The starting design is a nanobody modelled against a eukaryotic SKP1-like protein, with all three CDR loops and part of its framework resting on a largely helical surface.

Target sequence: MSSFAAESKTEGIKLISHEGESFSVPIEVAKMSALVSTMLSGDEEEDQDKEIPLPNVKAPILAKVIEFCKHHVTDPMTPFEKPLKDADLTKLIQEFYATFIMSTDNDTLYHLTLAANYLDISPLLDLCSARIASFIKDKTVEQIRENLNIVCDFTPEEEAQVREENKWADDL

Starting design: EVQLQASGGGLVQAGGSLRLSCAASRSIRNILFNGWYRQAPGKQRELVASIGNNDLTVYPDSVKGRFAISRDNAENTVYLQMNSLKPEDTAVYYCNTFDLLRGDFWGQGTQVTVSS

Backbone model:
Amino acid sequence: MSSFAAESKTEGIKLISHEGESFSVPIEVAKMSALVSTMLSGDEEEDQDKEIPLPNVKAPILAKVIEFCKHHVTDPMTPFEKPLKDADLTKLIQEFYATFIMSTDNDTLYHLTLAANYLDISPLLDLCSARIASFIKDKTVEQIRENLNIVCDFTPEEEAQVREENKWADDL
Amino acid sequence: EVQLQASGGGLVQAGGSLRLSCAASRSIRNILFNGWYRQAPGKQRELVASIGNNDLTVYPDSVKGRFAISRDNAENTVYLQMNSLKPEDTAVYYCNTFDLLRGDFWGQGTQVTVSS
Repeated sequence: MSSFAAESKTEGIKLISHEGESFSVPIEVAKMSALVSTMLSGDEEEDQDKEIPLPNVKAPILAKVIEFCKHHVTDPMTPFEKPLKDADLTKLIQEFYATFIMSTDNDTLYHLTLAANYLDISPLLDLCSARIASFIKDKTVEQIRENLNIVCDFTPEEEAQVREENKWADDL
Repeated sequence: EVQLQASGGGLVQAGGSLRLSCAASRSIRNILFNGWYRQAPGKQRELVASIGNNDLTVYPDSVKGRFAISRDNAENTVYLQMNSLKPEDTAVYYCNTFDLLRGDFWGQGTQVTVSS
């Protein structure tokens, strides 16, 4: 009875959304993000009460990221074969992941893809990319662009920071 | 400025092969996918191959098994290997890169003509 109580930390890492909303998650869930893992490996504390600000991720998107990561740590997603064998993802991966991404509207899909890229969560980026791939083959260029060019709702400051990080690619 | 340059088109007999190249003038960091599209006279531009940032590839049924897209990140170049070419593959072929932050980059077209 004794040693279990000494190790009971229910939620160790606080992820702070763009709006300042706090999401407490186990450290192994947080570490699915290579960005967050880097922040944790540089800490001077061993305390699991660390707060990690994620100013580029809005709370609704962060909630979905956490939902994905929590499931993934206990049931890792089946890797996609290359090339994509079927547009119906339910035939390729576990039902949780297929349902998770197929129920996602296109605006949310775009923002989830941005978040997965920013946080460097490879299996989530793979899932988002596969979903986009699953509908590309039946669309015209114009339709694909319309679906993927949904206006980002980041603040001008957040957009300026992203542009500064990528200013070498500023000619379109 | 990033520019895409497509090359490798030409005239080929049915059953033949061609390899198209699409070179970027510099690295594009946040690629969601690269693609090859084609446009025959009087028709809309259509996808013939896509490769995602995770190397996941997509082909429409019309070219599946005959065309293969690949990418060389060290050379900033995307390739389209076209085998078992048919006269209906005759078109101008365009390469595309879609960046998550910057949107579309398009190359100039390269003509592929397949004679019977």

Numbering is sequential along each chain, not by an antibody scheme. In the binder's CDR1, L32 and F33 meet target I132. In CDR2, L56 lies against target K82, L84 and A130, while T57 forms a backbone hydrogen bond with target L84. In CDR3, L100 rests on target T113, L114 and N117, and D104 forms a salt bridge with target R145. All structures and binding outcomes here are computational estimates, not measurements.

## Mutant 1

Q: What follows from changing the binder's L to Y at position 56, T to S at 57 and F to L at 98?

A: Predicted binding drops sharply, so the start remains the working design. The mutant cannot be placed reliably. Binder L56 and T57 normally hold the target loop around L84, whereas F98 has no stable partner, which hints at trouble in CDR2.

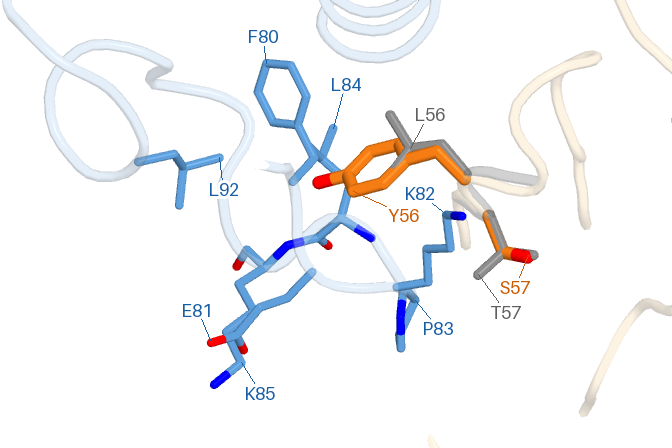
L to Y at 56 and T to S at 57, overlaid on the earlier pose near target K82, P83 and L84, with old side chains gray, new ones orange and target residues blue. These views use one predicted model apiece and draw its polar contacts as dashes; the description keeps to bonds found in a majority of the models.

## Mutant 2

Q: How does the binder fare with G to F at position 52, N to V at 53 and R to V at 102?

A: It ranks better and becomes the working design. The binder resettles, and F52 reaches target S129, I132, A133 and I136, a mostly hydrophobic patch that glycine cannot cover. Burying it plausibly outweighs the losses: binder 53's hydrogen bond to target S129, binder 102's contact with target D170, and binder D61's salt bridge to target K137.

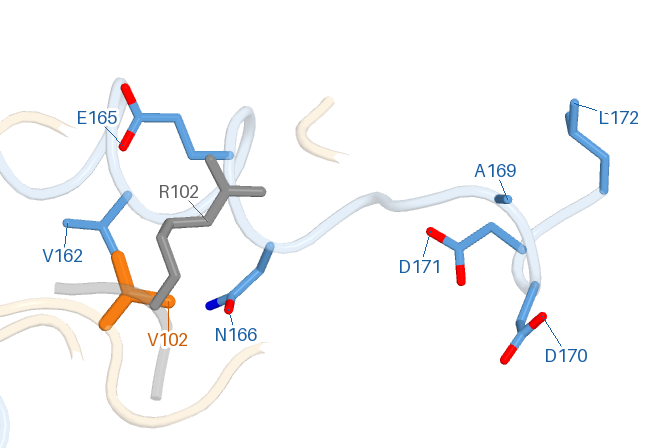
R to V at 102, with target N166, A169 and D170.

## Mutant 3

Q: What about R to K at position 29, F to G at 52 and D to E at 104?

A: This mutant comes out behind in the prediction. Binder 29 still lacks a steady partner and E104 preserves the salt bridge to target R145. Losing the ring is the likeliest cause, since G52 only grazes target S129.

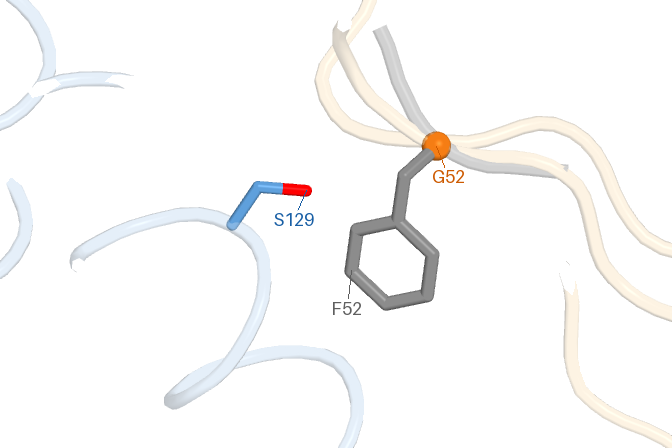
F to G at 52 beside target S129, with the old binder overlaid on the new pose.

## Mutant 4

Q: Where do F to G at position 52, L to I at 56 and V to R at 102 lead?

A: Computed binding goes down steeply. Binder I56 still reaches target L84 and A130, but G52 leaves the hydrophobic patch. Binder R102 pairs with target D170 yet approaches the like-charged R163. Lost packing and repulsion may both contribute.

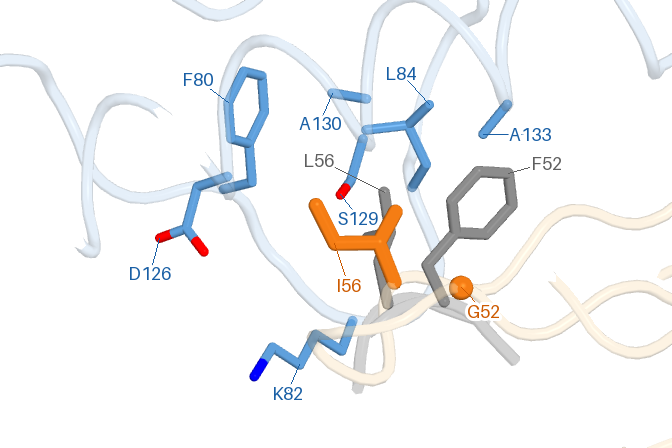
L to I at 56 and F to G at 52, with target F80, L84, A130 and A133.

## Mutant 5

Q: What happens with N to T at position 54 and D to G at 55?

A: Predicted binding is improved, and both substitutions enter the working design. Binder T54 gives up a hydrogen bond to target D126 but stays against it, adds L125 and keeps its backbone bond to target K82. Binder G55 merely brushes K82. Threonine's methyl group may suit the leucine, while glycine may ease the loop's turn.

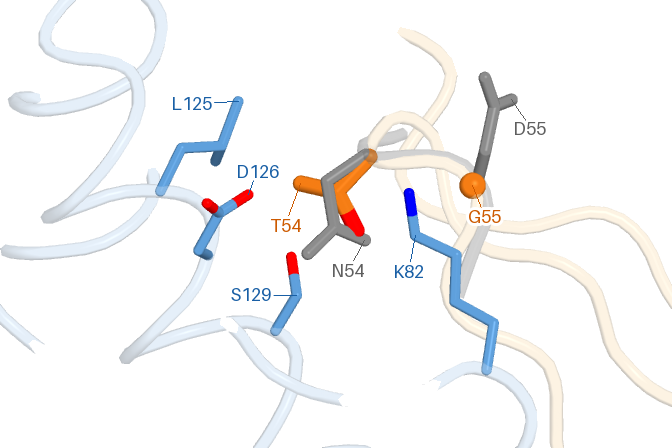
N to T at 54 and D to G at 55, with target K82, L125 and D126.

## Mutant 6

Q: How do G to R at position 55, L to F at 56 and V to R at 102 compare?

A: The mutant ranks far worse. Binder F56 touches more of the target, including F80, and R102 forms a salt bridge with target D170. However, binder T57 loses its backbone bond to target L84, and both T57 and Y59 leave target P83. The larger ring may push this loop away.

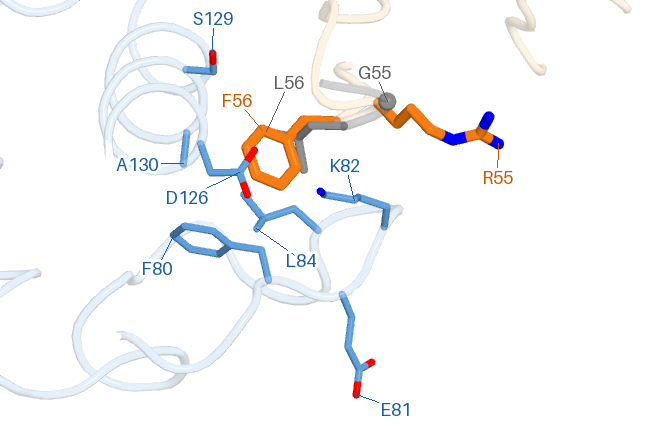
L to F at 56 and G to R at 55, with target F80, K82 and L84.

## Mutant 7

Q: What comes of N to M at position 30, L to H at 32 and Y to L at 59?

A: Predicted binding is essentially unchanged, and the working design stays. Binder N30 and L32 have only glancing contacts to lose, and L59 takes over tyrosine's place on target P83. As the binder shifts, gains and losses elsewhere appear to cancel.

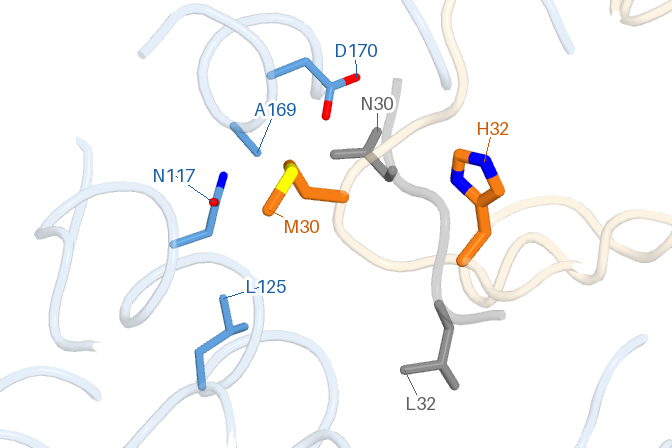
N to M at 30 and L to H at 32 near target N117 and D170, with the old binder overlaid on the new pose.

## Mutant 8

Q: What is the effect of F to E at position 52, L to F at 56 and D to F at 99?

A: The mutant falls far behind in the prediction, with no dependable placement. Binder D99 has no stable contact to lose. More likely culprits are a charge facing target I132 and I136, and extra bulk beside target L84.

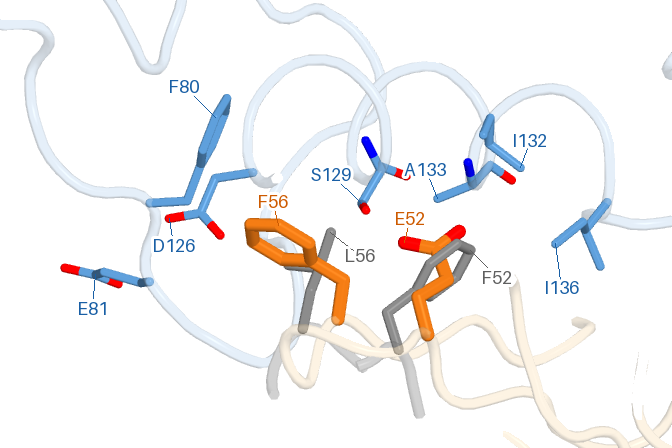
L to F at 56 and F to E at 52, with target F80, I132 and I136.

## Mutant 9

Q: And L to F at position 56 with L to S at 100?

A: Predicted binding is greatly reduced, and the binder's position is uncertain. Small, polar serine probably cannot replace leucine against target T113, L114 and N117, though its effect cannot be separated from that of binder F56.

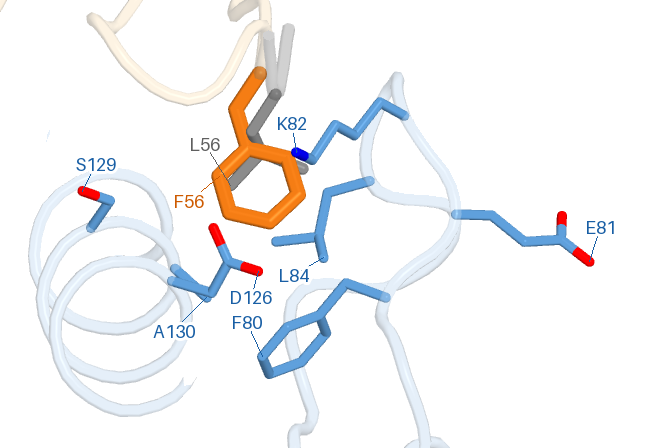
L to F at 56, with target F80, L84 and A130.

## Mutant 10

Q: What do L to N at position 32 and T to A at 57 do?

A: Together they rank far worse. Binder N32 loses leucine's light contacts, and A57 keeps the backbone bond to target L84 but lets go of P83. The binder moves, taking its F52 off target A133 and I136, which may explain the size of the drop.

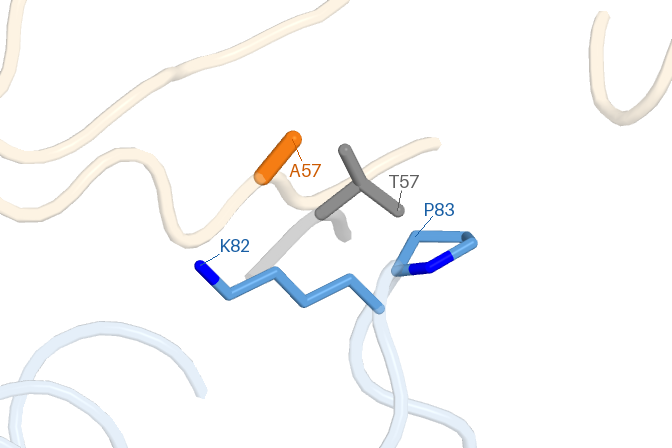
T to A at 57, with target K82 and P83.

## Mutant 11

Q: How does the prediction respond to F to L at position 98, V to L at 102 and D to A at 104?

A: Computed binding goes up, making this the working design. Binder L98 retains phenylalanine's contacts with target R145 and I150, L102 skims target V162, and A104 forfeits the salt bridge to R145. Closer packing elsewhere, of binder L32 on target I132 and binder L100 on target Y110, may compensate. No single substitution can be credited.

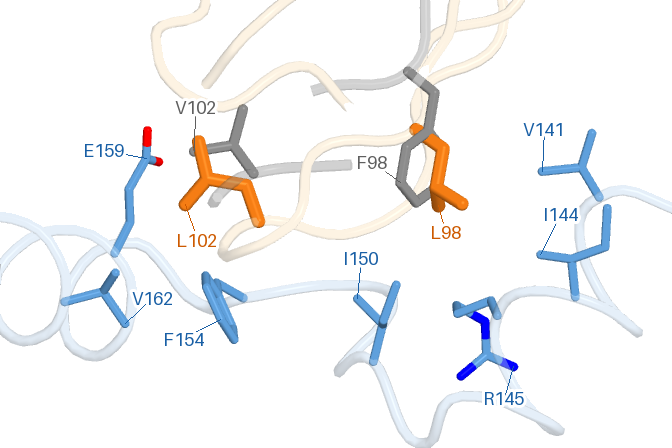
F to L at 98 and V to L at 102, with target R145, I150 and V162.

## Mutant 12

Q: What about N to K at position 30, S to A at 50 and G to E at 55?

A: Predicted binding is reduced. Binder 30 trades a hydrogen bond with target N117 for one with the backbone of A169, A50 loses a faint contact with target I136, and E55 hardly engages target K82. These contacts offer no clear cause.

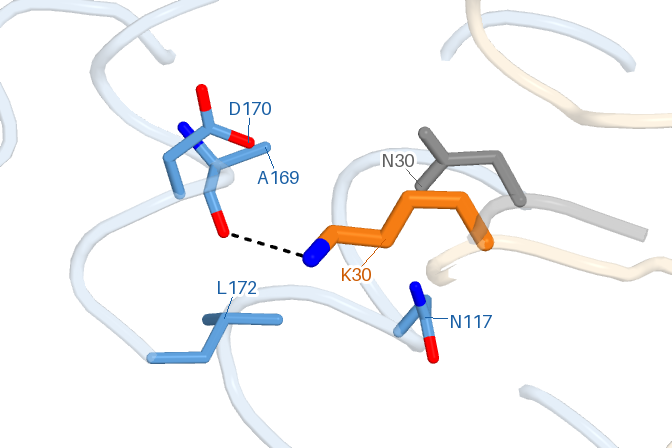
N to K at 30, with target N117 and A169.

## Mutant 13

Q: Where do S to G at position 50, L to F at 56 and T to R at 57 leave the binder?

A: It comes out far behind in the prediction, and no trustworthy arrangement emerges. Binder S50 has little contact to lose, so crowding of the target's K82 to L84 loop by the two larger side chains seems more likely.

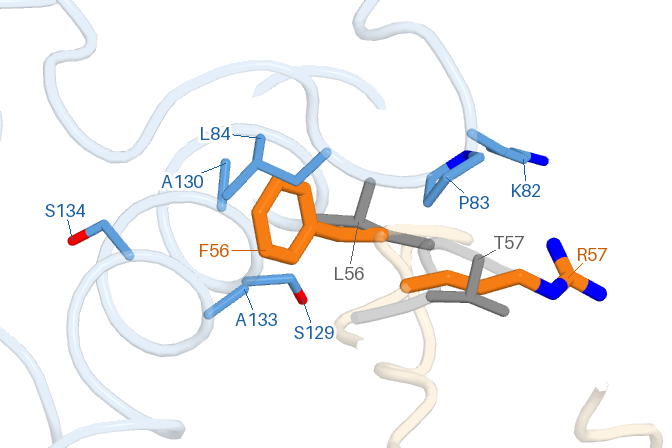
L to F at 56 and T to R at 57, overlaid on the earlier pose near target K82, P83 and L84.

## Mutant 14

Q: What happens with V to L at position 53 and T to M at 57?

A: The mutant ranks worse. Binder L53 still meets target L125, and M57 keeps threonine's contacts while adding target K82. The cost may lie elsewhere: binder K64 nears the like-charged target K137, and binder L100 leaves target N117.

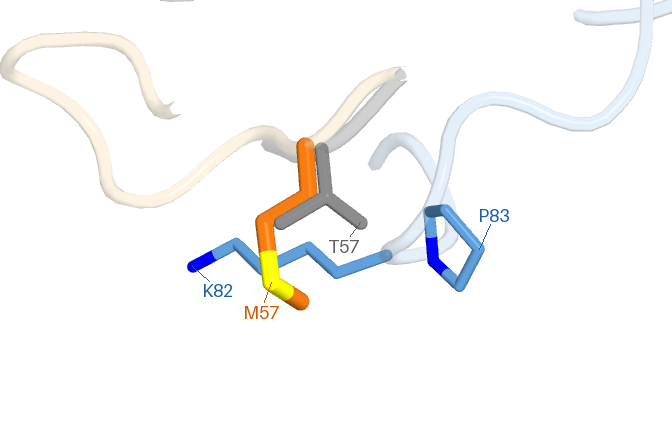
T to M at 57, with target K82 and P83.

## Mutant 15

Q: How do S to L at position 50 and V to H at 53 fare?

A: Computed binding goes down. Binder L50 gains target I136 while binder F52 loses it, suggesting that they compete for one surface. The more polar H53 also makes less contact with target L125 than valine does.

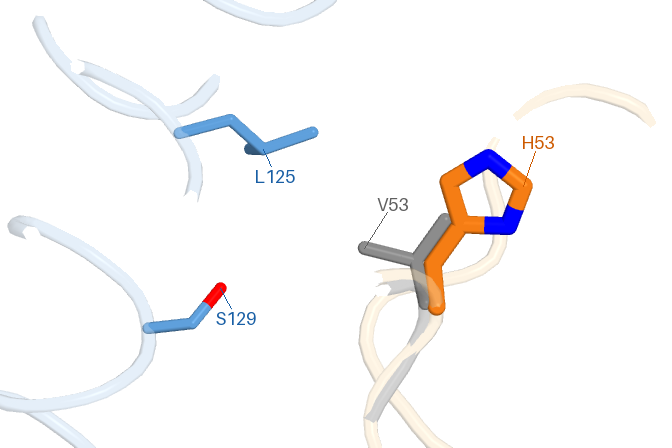
V to H at 53, with target L125 and S129.

## Mutant 16

Q: What follows from F to G at position 52, T to N at 54 and G to D at 55?

A: Predicted binding is much reduced, so the working design stands. Binder N54 regains hydrogen bonds to target K82 and D126 but leaves L125, and G52 vacates the patch around target I132. The polar bonds apparently cannot repay the lost hydrophobic packing.

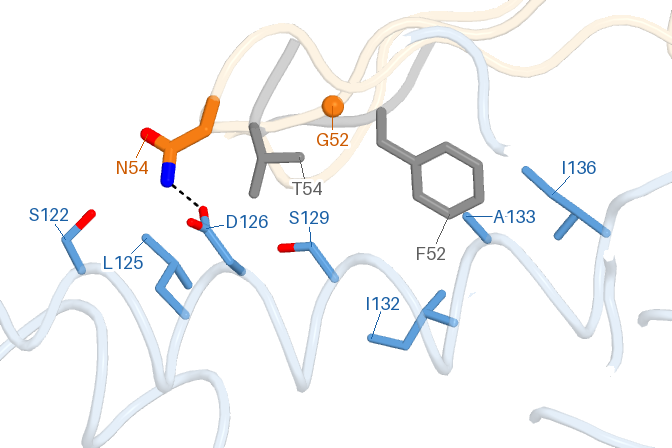
T to N at 54 and F to G at 52, with target L125, D126, I132 and I136.

## The final design and what the target favors

The best design is mutant 11, which carries the substitutions of mutants 2 and 5 forward, with L replacing V at 102. It ranks far better than the start, and its interface is confidently predicted.

Final design: EVQLQASGGGLVQAGGSLRLSCAASRSIRNILFNGWYRQAPGKQRELVASIFVTGLTVYPDSVKGRFAISRDNAENTVYLQMNSLKPEDTAVYYCNTLDLLLGAFWGQGTQVTVSS

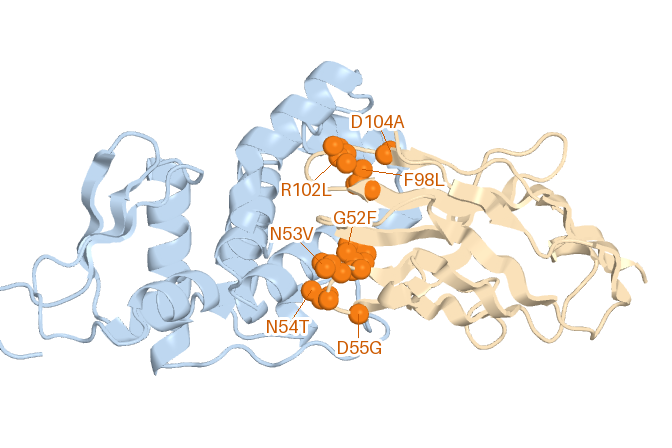
The whole final complex, with the target pale blue, the binder pale orange and side chains that differ from the start as orange spheres.

The predictions favor hydrophobic side chains that fit closely, although no substitution is tested alone. In the binder's CDR2, that means an aromatic F52 over target I132, A133 and I136, compact V53 and T54 against target L125, and glycine at 55. Binder L56 and T57 hold the target loop around P83 and L84.

In CDR3, the predictions favor leucines: L98 against target R145 and I150, L100 along the target helix from Y110 to N117, and L101 against target L114, V162 and N166. Aromatic framework residues Y37 and W106 cover target V141, while a salt bridge from binder 104 appears dispensable.

They argue against glycine or a negative charge at binder 52, replacing T57, and restoring arginine at 102. Above all, they favor keeping leucine at 56, since every mutant with an aromatic residue or isoleucine there ranks far worse.